# Designing a nanobody against a Rhodanobacteraceae head-tail joining protein

The surface that the binder covers on this head-tail joining protein from Rhodanobacteraceae spans a helical stretch near the N terminus, several strands and the neighbouring loops. It mixes leucine and phenylalanine side chains with acidic and other polar groups. The binder is a 117-residue nanobody with three binding loops, CDR1 to CDR3.

Target sequence: MTTAAPEFNALDDELFGEFAEQCSIVRGTDAPVITRCLVDDGAQTLGQHGRIIGNKRVLTFIKSEWSPARADQITVRGAMRKVDEILIDDGYTVQAVMHG

Starting design: QVQLQESGGGLVQPGGSLRLSCAASGSDFIIIFAGWYRQAPGKQREPVAISLSGGTTYYAEPVKGRFTISRDNAQNKVYLQMNSLKPEDTAVYYCWLLPLGSSRLSWGQGTQVTVSS

Here is the predicted structure of the unmutated complex.
Amino acid sequence: MTTAAPEFNALDDELFGEFAEQCSIVRGTDAPVITRCLVDDGAQTLGQHGRIIGNKRVLTFIKSEWSPARADQITVRGAMRKVDEILIDDGYTVQAVMHG
Amino acid sequence: QVQLQESGGGLVQPGGSLRLSCAASGSDFIIIFAGWYRQAPGKQREPVAISLSGGTTYYAEPVKGRFTISRDNAQNKVYLQMNSLKPEDTAVYYCWLLPLGSSRLSWGQGTQVTVSS
């Protein structure tokens, strides 16, 4: 069946499966969690707000797979960093700014 | 609601280049994520490239080093520069974007790219 415009949820399993990287997460004393996220290192602008976040790591998650919180310890690309703040939460995806 | 229209597709010889454009229109909106998918005849659609809110980009392995995604948020346009094209790049290319505050992507109608001698 051909459609003029395919319907698509936000960052679905296919998109995350292609681009997301495995990460491990420790929250407090809880058992570590293995999941996946998109990694945006060294961003020079914050898009619509115009604020430069430079040298920050921003991680994007599918919220139902993981909803990051401040102080979560996330290891990806061989480096552990803690969540500093939640940048965007649109109900389906969550972006977290990591401590530098 | 956001409407997307791709352009820039066509027929090109192997080794050639094309630049796809995607124009977004509608009520005022801010783009969080933008990207491109493609679908070749008889195959499932596949991601090609994504541009994240902080400006980082990702590319599917078959196109790394050959394709470049960019966007102009002020003009609500998304681009895909495709260099060193190969016959296996033949597909309908769809742009998509995620507006701020939306839980669903907006998709374009697609533009045909054919790489053939």
């Amino acid at each position: 069946m051909t459609t003029a415009a395919p319907e698509f949820n936000a960052l679905d399993d296919e998109l995350f499966g292609e681009f997301a990287e495995q990460c491990s997460i420790v929250r407090g004393t809880d058992a570590p969690v293995i999941t996946r996220c998109l990694v945006d290192d060294g961003a020079q602008t914050l898009g619509q707000h115009g604020r430069i976040i430079g040298n920050k790591r921003v991680l994007t998650f599918i919220k139902s797979e993981w909803s990051p919180a401040r102080a979560d310890q996330i290891t990806v690309r061989g480096a552990m960093r803690k969540v500093d703040e939640i940048l965007i939460d649109d109900g389906y995806t969550v972006q977290a700014v990591m401590h530098g | 609601q956001v409407q997307l229209q791709e352009s820039g597709g066509g027929l090109v010889q192997p080794g050639g280049s094309l630049r796809l454009s995607c124009a977004a229109s509608g009520s005022d909106f801010i783009i969080i994520f933008a990207g491109w998918y493609r679908q070749a005849p008889g195959k499932q659609r596949e991601p090609v490239a994504i541009s994240l809110s902080g400006g980082t980009t990702y590319y599917a392995e078959p196109v790394k080093g050959r394709f470049t995604i960019s966007r102009d948020n002020a003009q609500n346009k998304v681009y895909l520069q495709m260099n060193s094209l190969k016959p296996e790049d033949t597909a309908v290319y769809y742009c998509w974007l995620l507006p701020l505050g939306s839980s669903r992507l907006s998709w374009g109608q697609g533009t045909q790219v054919t790489v053939s001698s």

All structures here are predictions, and every outcome is computed from them, with nothing measured. Each round edits the reference, meaning the best design so far. Numbering runs sequentially along each chain and follows no antibody scheme. Residues belong to the binder unless marked as the target's.

## Round 1: L52->T

L52->T leaves the modelled interface about level with the starting design. It replaces a CDR2 leucine with a smaller side chain bearing a hydroxyl. Neither version is placed reliably on the target, so there are no contacts to compare, and the edit is dropped.

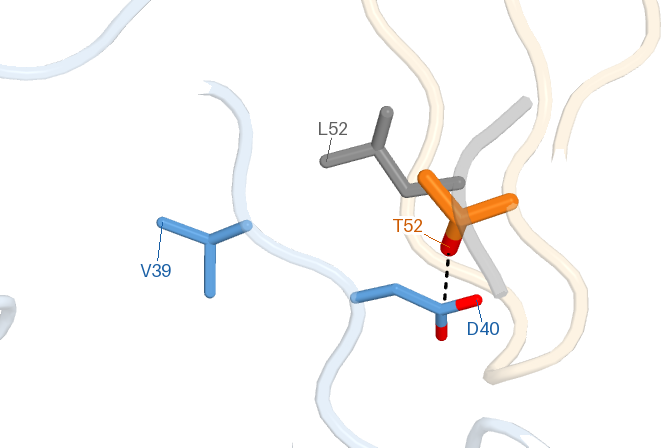
L52->T near target V39 and D40, with the old binder laid onto the new pose, the old side chain gray, the new one orange and target residues blue. These views use one predicted model apiece and draw its polar contacts as dashes; a bond that most other predictions lack is treated as absent in the text.

## Round 2: I30->F + F33->Q + G54->R

I30->F + F33->Q + G54->R is computed to be unfavorable. CDR1 gains an aromatic ring at one position and loses one at another, while CDR2 acquires a long, positive side chain. The binding orientation stays uncertain, and no single edit can be blamed.

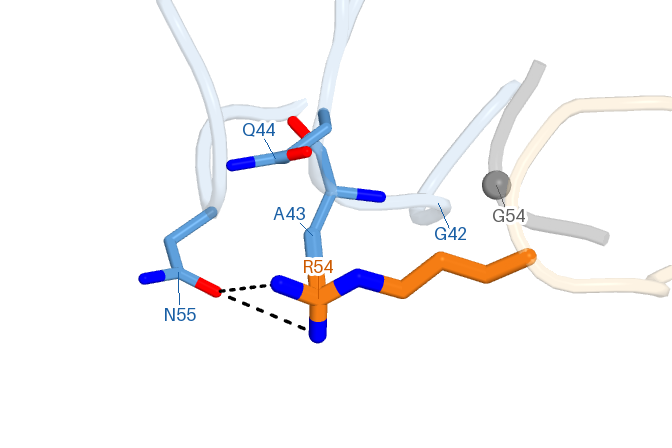
G54->R, overlaid on the new pose, with target G42, A43, Q44 and N55.

## Round 3: G54->A + Y58->W

With G54->A + Y58->W, the modelled interface deteriorates. Both edits add bulk to CDR2, and the second removes the tyrosine hydroxyl. No dependable contacts are available to show which matters.

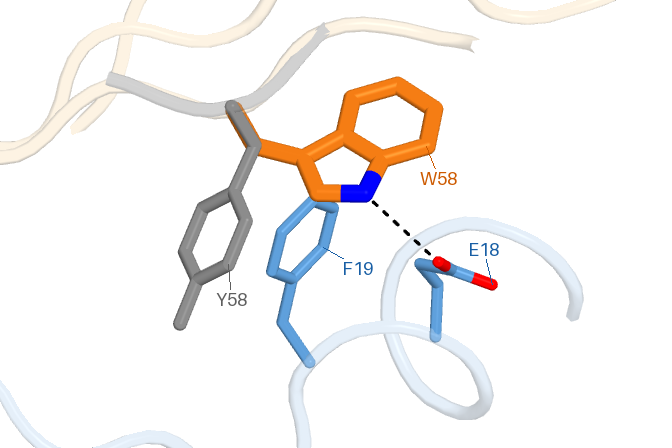
An overlay of Y58->W beside target E18 and F19.

## Round 4: F33->A

F33->A is computed to be roughly neutral and is not kept. Cutting this CDR1 ring back to a methyl group leaves the binder without a settled position, so the result says little about what the ring could do in a formed interface.

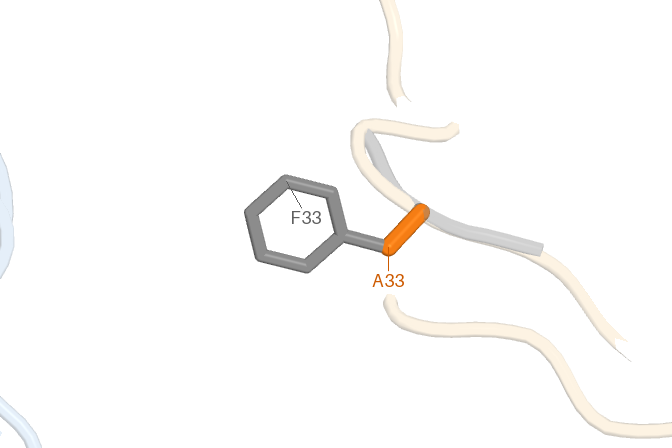
An overlay of F33->A, with no target residue close enough to be drawn.

## Round 5: G54->E

G54->E alone makes the modelled interface deteriorate. Glutamate adds bulk and negative charge to CDR2 and restricts a backbone that glycine leaves flexible. Any of these could be responsible, since the pose is too uncertain to tell them apart.

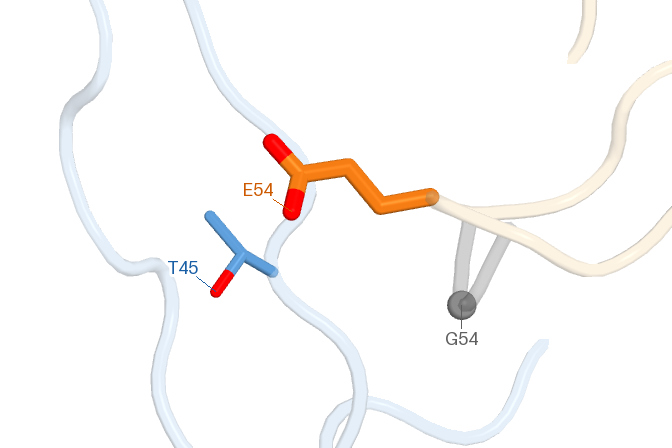
An overlay of G54->E near target T45.

## Round 6: I50->Y + G55->H + L105->I

The combination I50->Y + G55->H + L105->I is computed to be unfavorable. It puts rings into CDR2 and shifts the branch point of a hydrophobic CDR3 side chain. The model offers no trustworthy contacts to explain the loss.

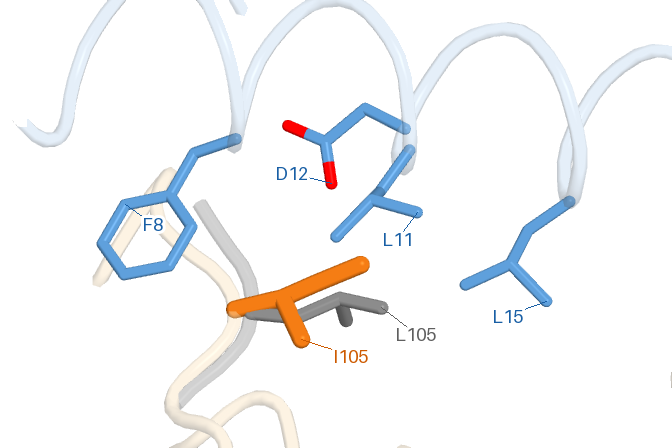
An overlay of L105->I with target F8, L11, D12 and L15.

## Round 7: T56->K + W96->Y

Under T56->K + W96->Y, the modelled interface deteriorates. A short CDR2 hydroxyl side chain becomes long and positive, and a CDR3 indole becomes a smaller phenol. With the binder's placement unresolved, the cause remains open.

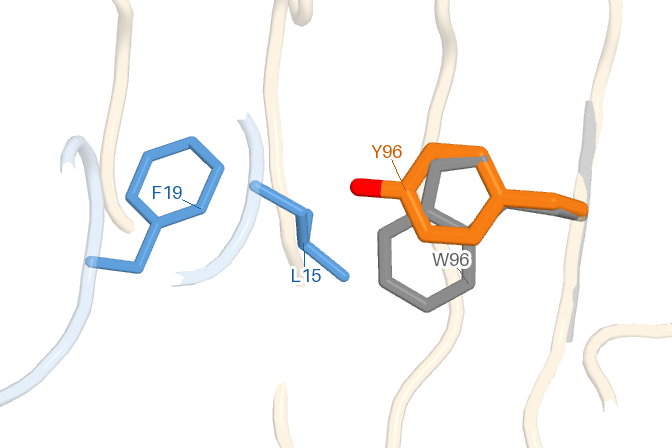
An overlay of W96->Y beside target L15 and F19.

## Round 8: G54->D + W96->Y + S102->K

Together, G54->D + W96->Y + S102->K are computed to be unfavorable. Tyrosine at 96 now comes with a negative charge in CDR2 and a positive one in CDR3. The pose is again unreliable, and neither round containing Y96 isolates its effect.

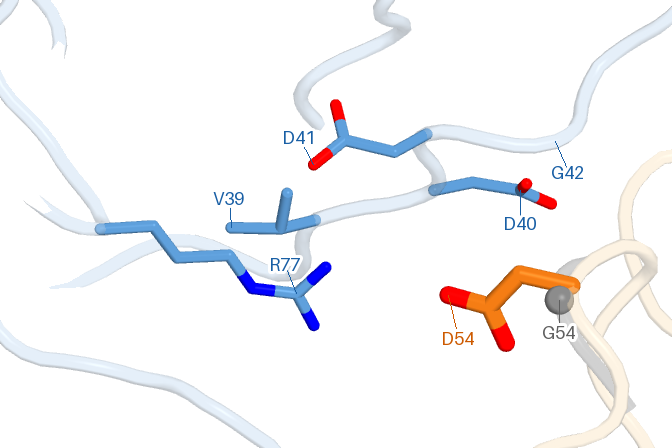
An overlay of G54->D with target V39, D40, D41, G42 and R77.

## Round 9: I32->P + Y58->V

After I32->P + Y58->V, the modelled interface deteriorates. Proline constrains the CDR1 backbone, and valine removes a ring and its hydroxyl from CDR2. Either might be costly, but there is no firm binding geometry to check this against.

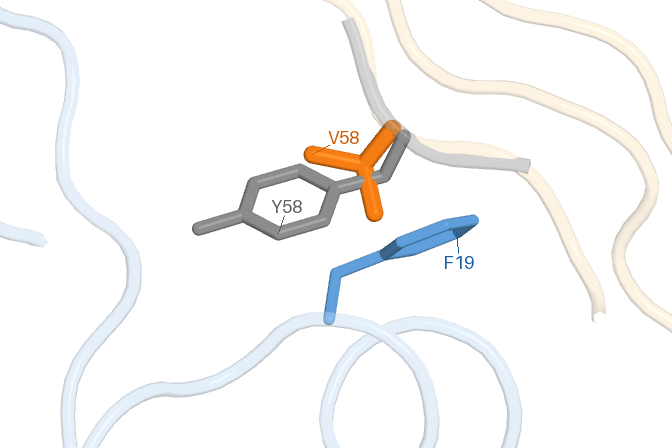
An overlay of Y58->V near target F19.

## Round 10: L100->I

L100->I makes little difference to the modelled interface. This CDR3 exchange preserves size and hydrophobicity, and the binder still finds no convincing position. The starting design remains the reference, with none of the edits so far retained.

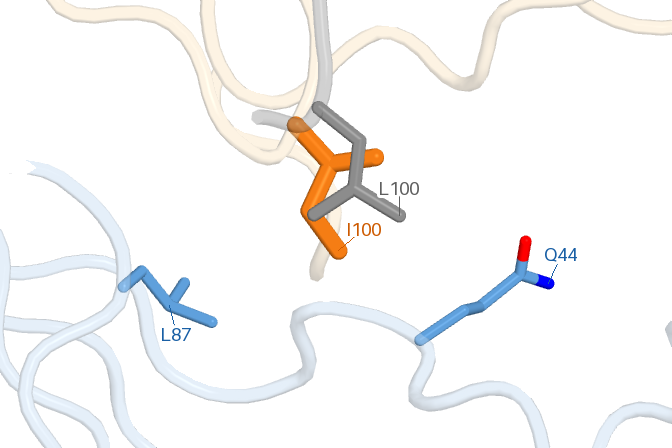
An overlay of L100->I beside target Q44 and L87.

## Round 11: L98->R

With L98->R, the modelled interface improves greatly, and this design becomes the reference. The leucine version has no reliable placement, whereas the CDR3 arginine forms salt bridges with target D12 and D90 and rests against target F8 and Y92.

Target D12 lies in the helical stretch and target D90 in a loop far along the chain. Arginine's broad, positive tip can engage both carboxylates, which leucine cannot do. That pairing probably helps fix the binder's orientation.

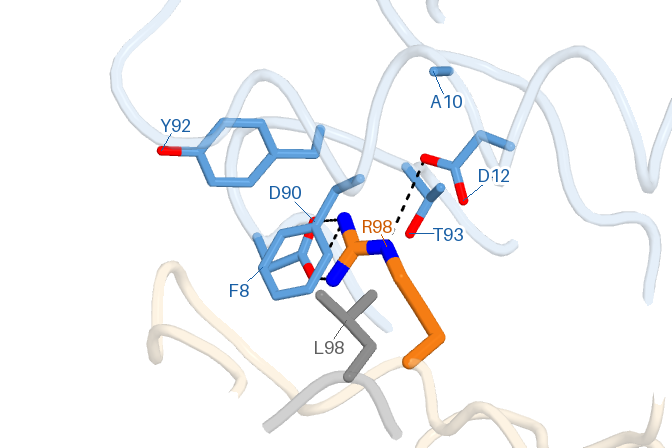
L98->R among target F8, A10, D12, D90, Y92 and T93.

## Round 12: L100->S

L100->S is computed to be about neutral and is not carried forward. The CDR3 leucine lies against target D90, which serine only grazes. Elsewhere, Y37 gains a hydrogen bond to the backbone of target L11, and S103 meets target Y92. These gains may offset the lost packing.

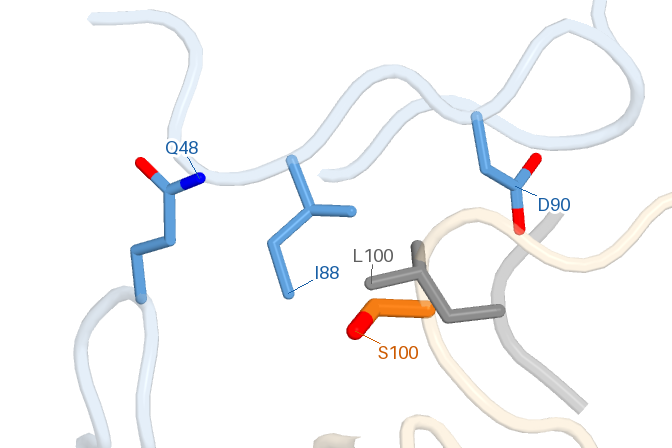
L100->S near target Q48, I88 and D90.

## Round 13: I32->Y + T57->A + Y59->M

I32->Y + T57->A + Y59->M is computed to be favorable, and all three edits enter the reference. In CDR1, I32 only brushes target D90, T93 and Q95. Tyrosine packs against target I88 and Q95 and hydrogen-bonds to target T93 and Q95, a ring with a polar tip suiting this mixed strand surface. In CDR2, position 57 has no lasting target contact before or after, and position 59 stays at the fringe of target F19.

Elsewhere, F33 settles against target T60, S53 hydrogen-bonds to target Q95, and the T56 backbone bonds to target D40. R45 leaves target E14, and R98 loses its salt bridge to target D12. The contacts suggest a contribution from Y32, but it is not tested alone.

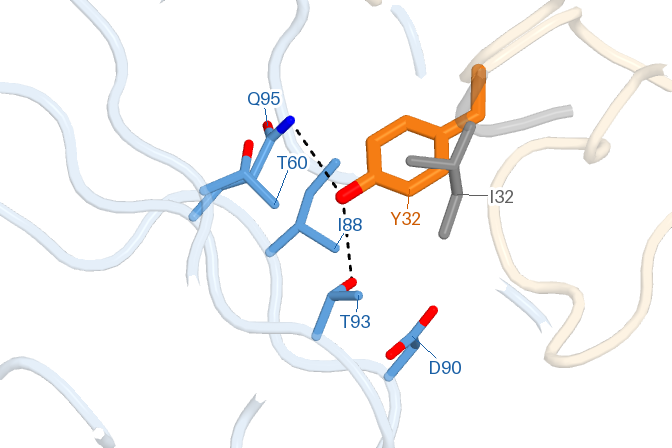
I32->Y with target T60, I88, D90, T93 and Q95.

## Round 14: G54->Q + G55->K + W96->V

G54->Q + G55->K + W96->V makes the modelled interface deteriorate sharply, so the reference stands. The backbone hydrogen bond from G54 to target D40 disappears with glutamine. Position 55 trades a glancing contact with target D40 for equally faint ones with target G42 and Q44. In CDR3, valine loses the packing that W96 has against target L15, presumably because it is too short.

T56 also loses its backbone bond to target D40 and its bond to the backbone of target D41, and S53 lets go of target Q95. New contacts of I50 with target L15 and of Y58 with target E21 and L38 do not compensate. Both the disturbed CDR2 turn and the smaller residue at 96 may contribute.

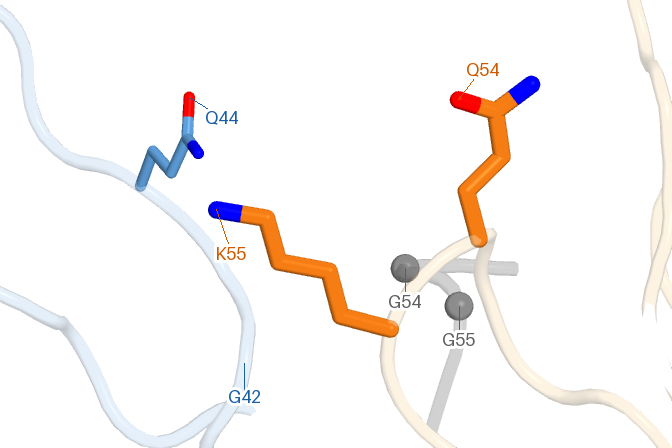
G54->Q + G55->K near target G42 and Q44, with the old binder laid onto the new pose.

## Round 15: T56->Y + S102->N

T56->Y + S102->N is computed to be strongly unfavorable and is discarded. T56 fits against target D40, hydrogen-bonds to it through backbone and side chain, and bonds to the backbone of target D41 and G42. Tyrosine still leans on target D40 but replaces that network with a hydrogen bond to target R77. Its hydroxyl probably sits too far out to do threonine's job.

Y58 exchanges its bond to target R77 for one to target E21 and gains packing against target L38, while R45 leaves target P6. In CDR3, the edit at 102 removes only a marginal contact with target D90, making position 56 the likelier, though unproven, cause.

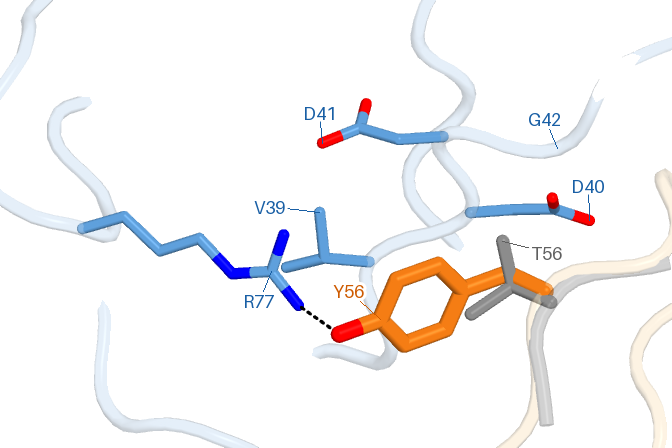
T56->Y beside target V39, D40, D41, G42 and R77.

## Round 16: I31->G + R98->S

With I31->G + R98->S, the modelled interface deteriorates, and neither edit is kept. CDR1 position 31 only skims target L46 in either form. R98 has a salt bridge to target D90 and packing against target A10, whereas the short, neutral serine merely grazes target L11.

Y32 also loses its packing against target I88 and Q95 and its bond to target T93, although Y58 gains a bond to target E21. This fits round 11 and suggests that the arginine helps hold CDR1 in place too.

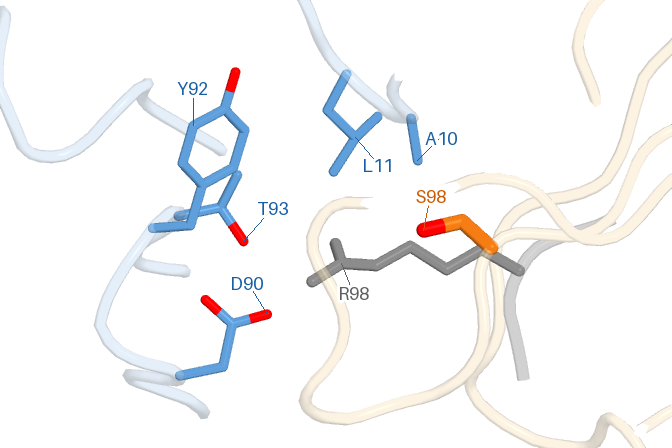
R98->S with target A10, L11, D90, Y92 and T93.

## Round 17: G54->E + Y58->H + R104->E

G54->E + Y58->H + R104->E is computed to be unfavorable, leaving the reference unchanged. Position 54 again loses its backbone bond to target D40. Histidine at 58 keeps tyrosine's packing against target F19 and its bond to the backbone of target V39, but not the bond to target R77. In CDR3, position 104 gives up light contact with target E7 and F8.

T56 loses the same bonds as in round 14, and S53 switches from target Q95 to target D40. Y37 gains packing against target L11, and R98 regains target D12. Neither glutamate finds a steady partner, and their charge may suit this acidic surface poorly.

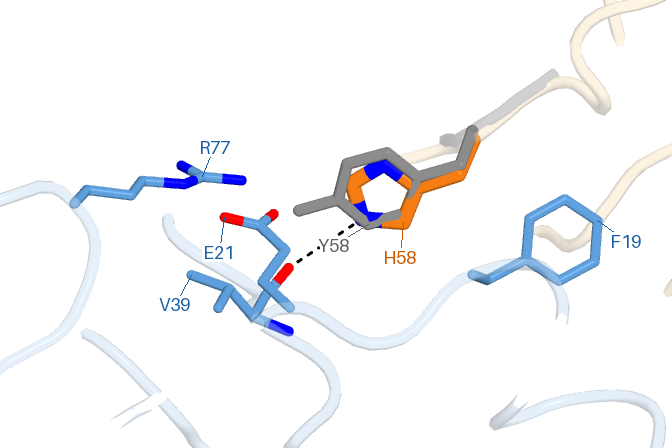
Y58->H among target F19, E21, V39 and R77.

## Round 18: Y32->K + G54->T

Under Y32->K + G54->T, the modelled interface deteriorates severely, and the pair is dropped. Lysine loses tyrosine's contacts with target I88 and Q95, although it forms a salt bridge with target D90 and hydrogen-bonds to target T93. Threonine replaces glycine's backbone bond to target D40 with a side-chain bond and packing. The G101 backbone also gains a bond to target D90.

However, T56 once more loses its backbone bond to target D40 and its bond to the backbone of target D41, and R45 leaves target P6. The new polar contacts seem a poor exchange for aromatic packing and a closely seated CDR2 turn.

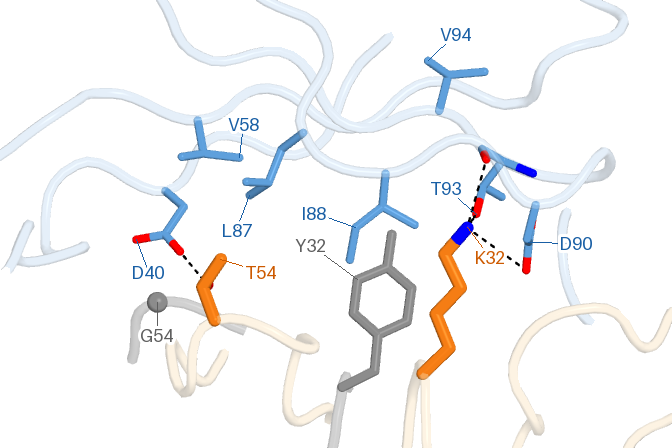
Y32->K + G54->T with target D40, V58, L87, I88, D90, T93 and V94.

## Round 19: W96->F + P99->Y

With W96->F + P99->Y, the modelled interface improves, and both CDR3 edits join the reference. W96 packs against target L15, while phenylalanine reaches both target L11 and L15. Position 99 has no persistent target contact as either residue.

Y37 now meets target L11, I50 meets target L15, and Y58 hydrogen-bonds to target E21 in place of target R77. R45 loses target P6, and S53 loses target Q95. The smaller, nonpolar ring may let the helix nestle closer, but replacing proline could also reshape CDR3, so the credit cannot be divided.

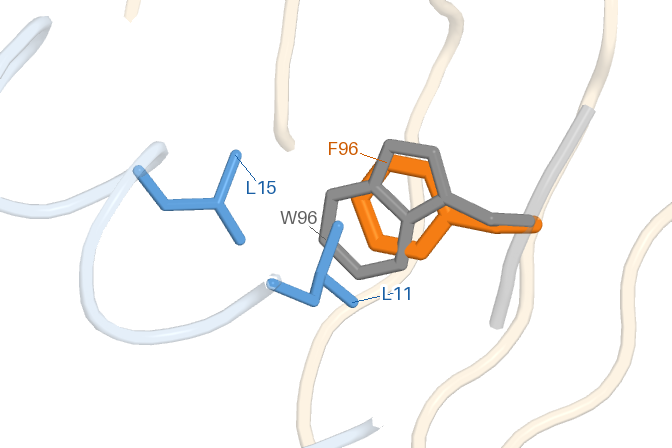
W96->F beside target L11 and L15.

## The resulting design

The best design overall is that of round 19, carrying I32->Y + T57->A + Y59->M + W96->F + L98->R + P99->Y. Its modelled interface is greatly improved over the start and is predicted with confidence.

Final sequence: QVQLQESGGGLVQPGGSLRLSCAASGSDFIIYFAGWYRQAPGKQREPVAISLSGGTAYMAEPVKGRFTISRDNAQNKVYLQMNSLKPEDTAVYYCFLRYLGSSRLSWGQGTQVTVSS

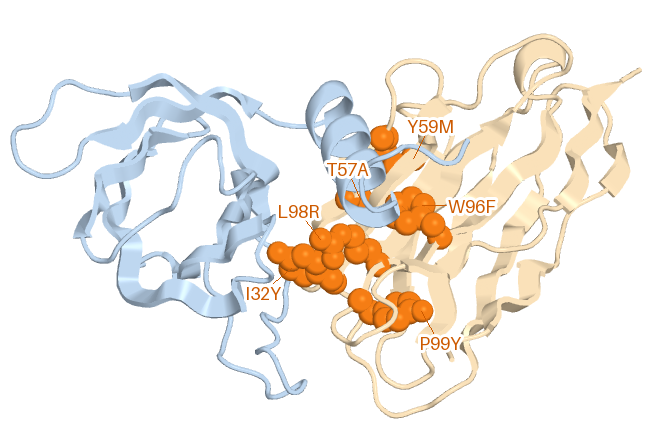
The whole final complex, with the target pale blue, the binder pale orange and side chains that differ from the start as orange spheres.

## What this target wants from a binder

The predictions most clearly favor arginine at 98, the only edit to improve the modelled interface on its own. In the final complex it pairs with target D12 and D90.

They also favor hydrophobic cover for the target's helical face. F96 and framework Y37 lie against target L11 and L15, L105 against target F8 and L11, and P47, I50 and Y58 against target F19. On the strands, Y32 combines packing with a hydrogen bond to target T93, while F33 covers target L38 and T60. Phenylalanine at 96 and tyrosine at 32 are the favored choices, though each arrives alongside other edits.

Around target D40, the predictions favor a compact CDR2 turn, with glycine at 54 and threonine at 56 supplying close hydrogen bonds. Every design that replaces either is computed to be unfavorable, although only G54->E is tested alone. The changes to avoid, on this evidence, are adding a side chain at 54, enlarging 56, stripping the rings from 32 or 96, and removing the positive charge at 98.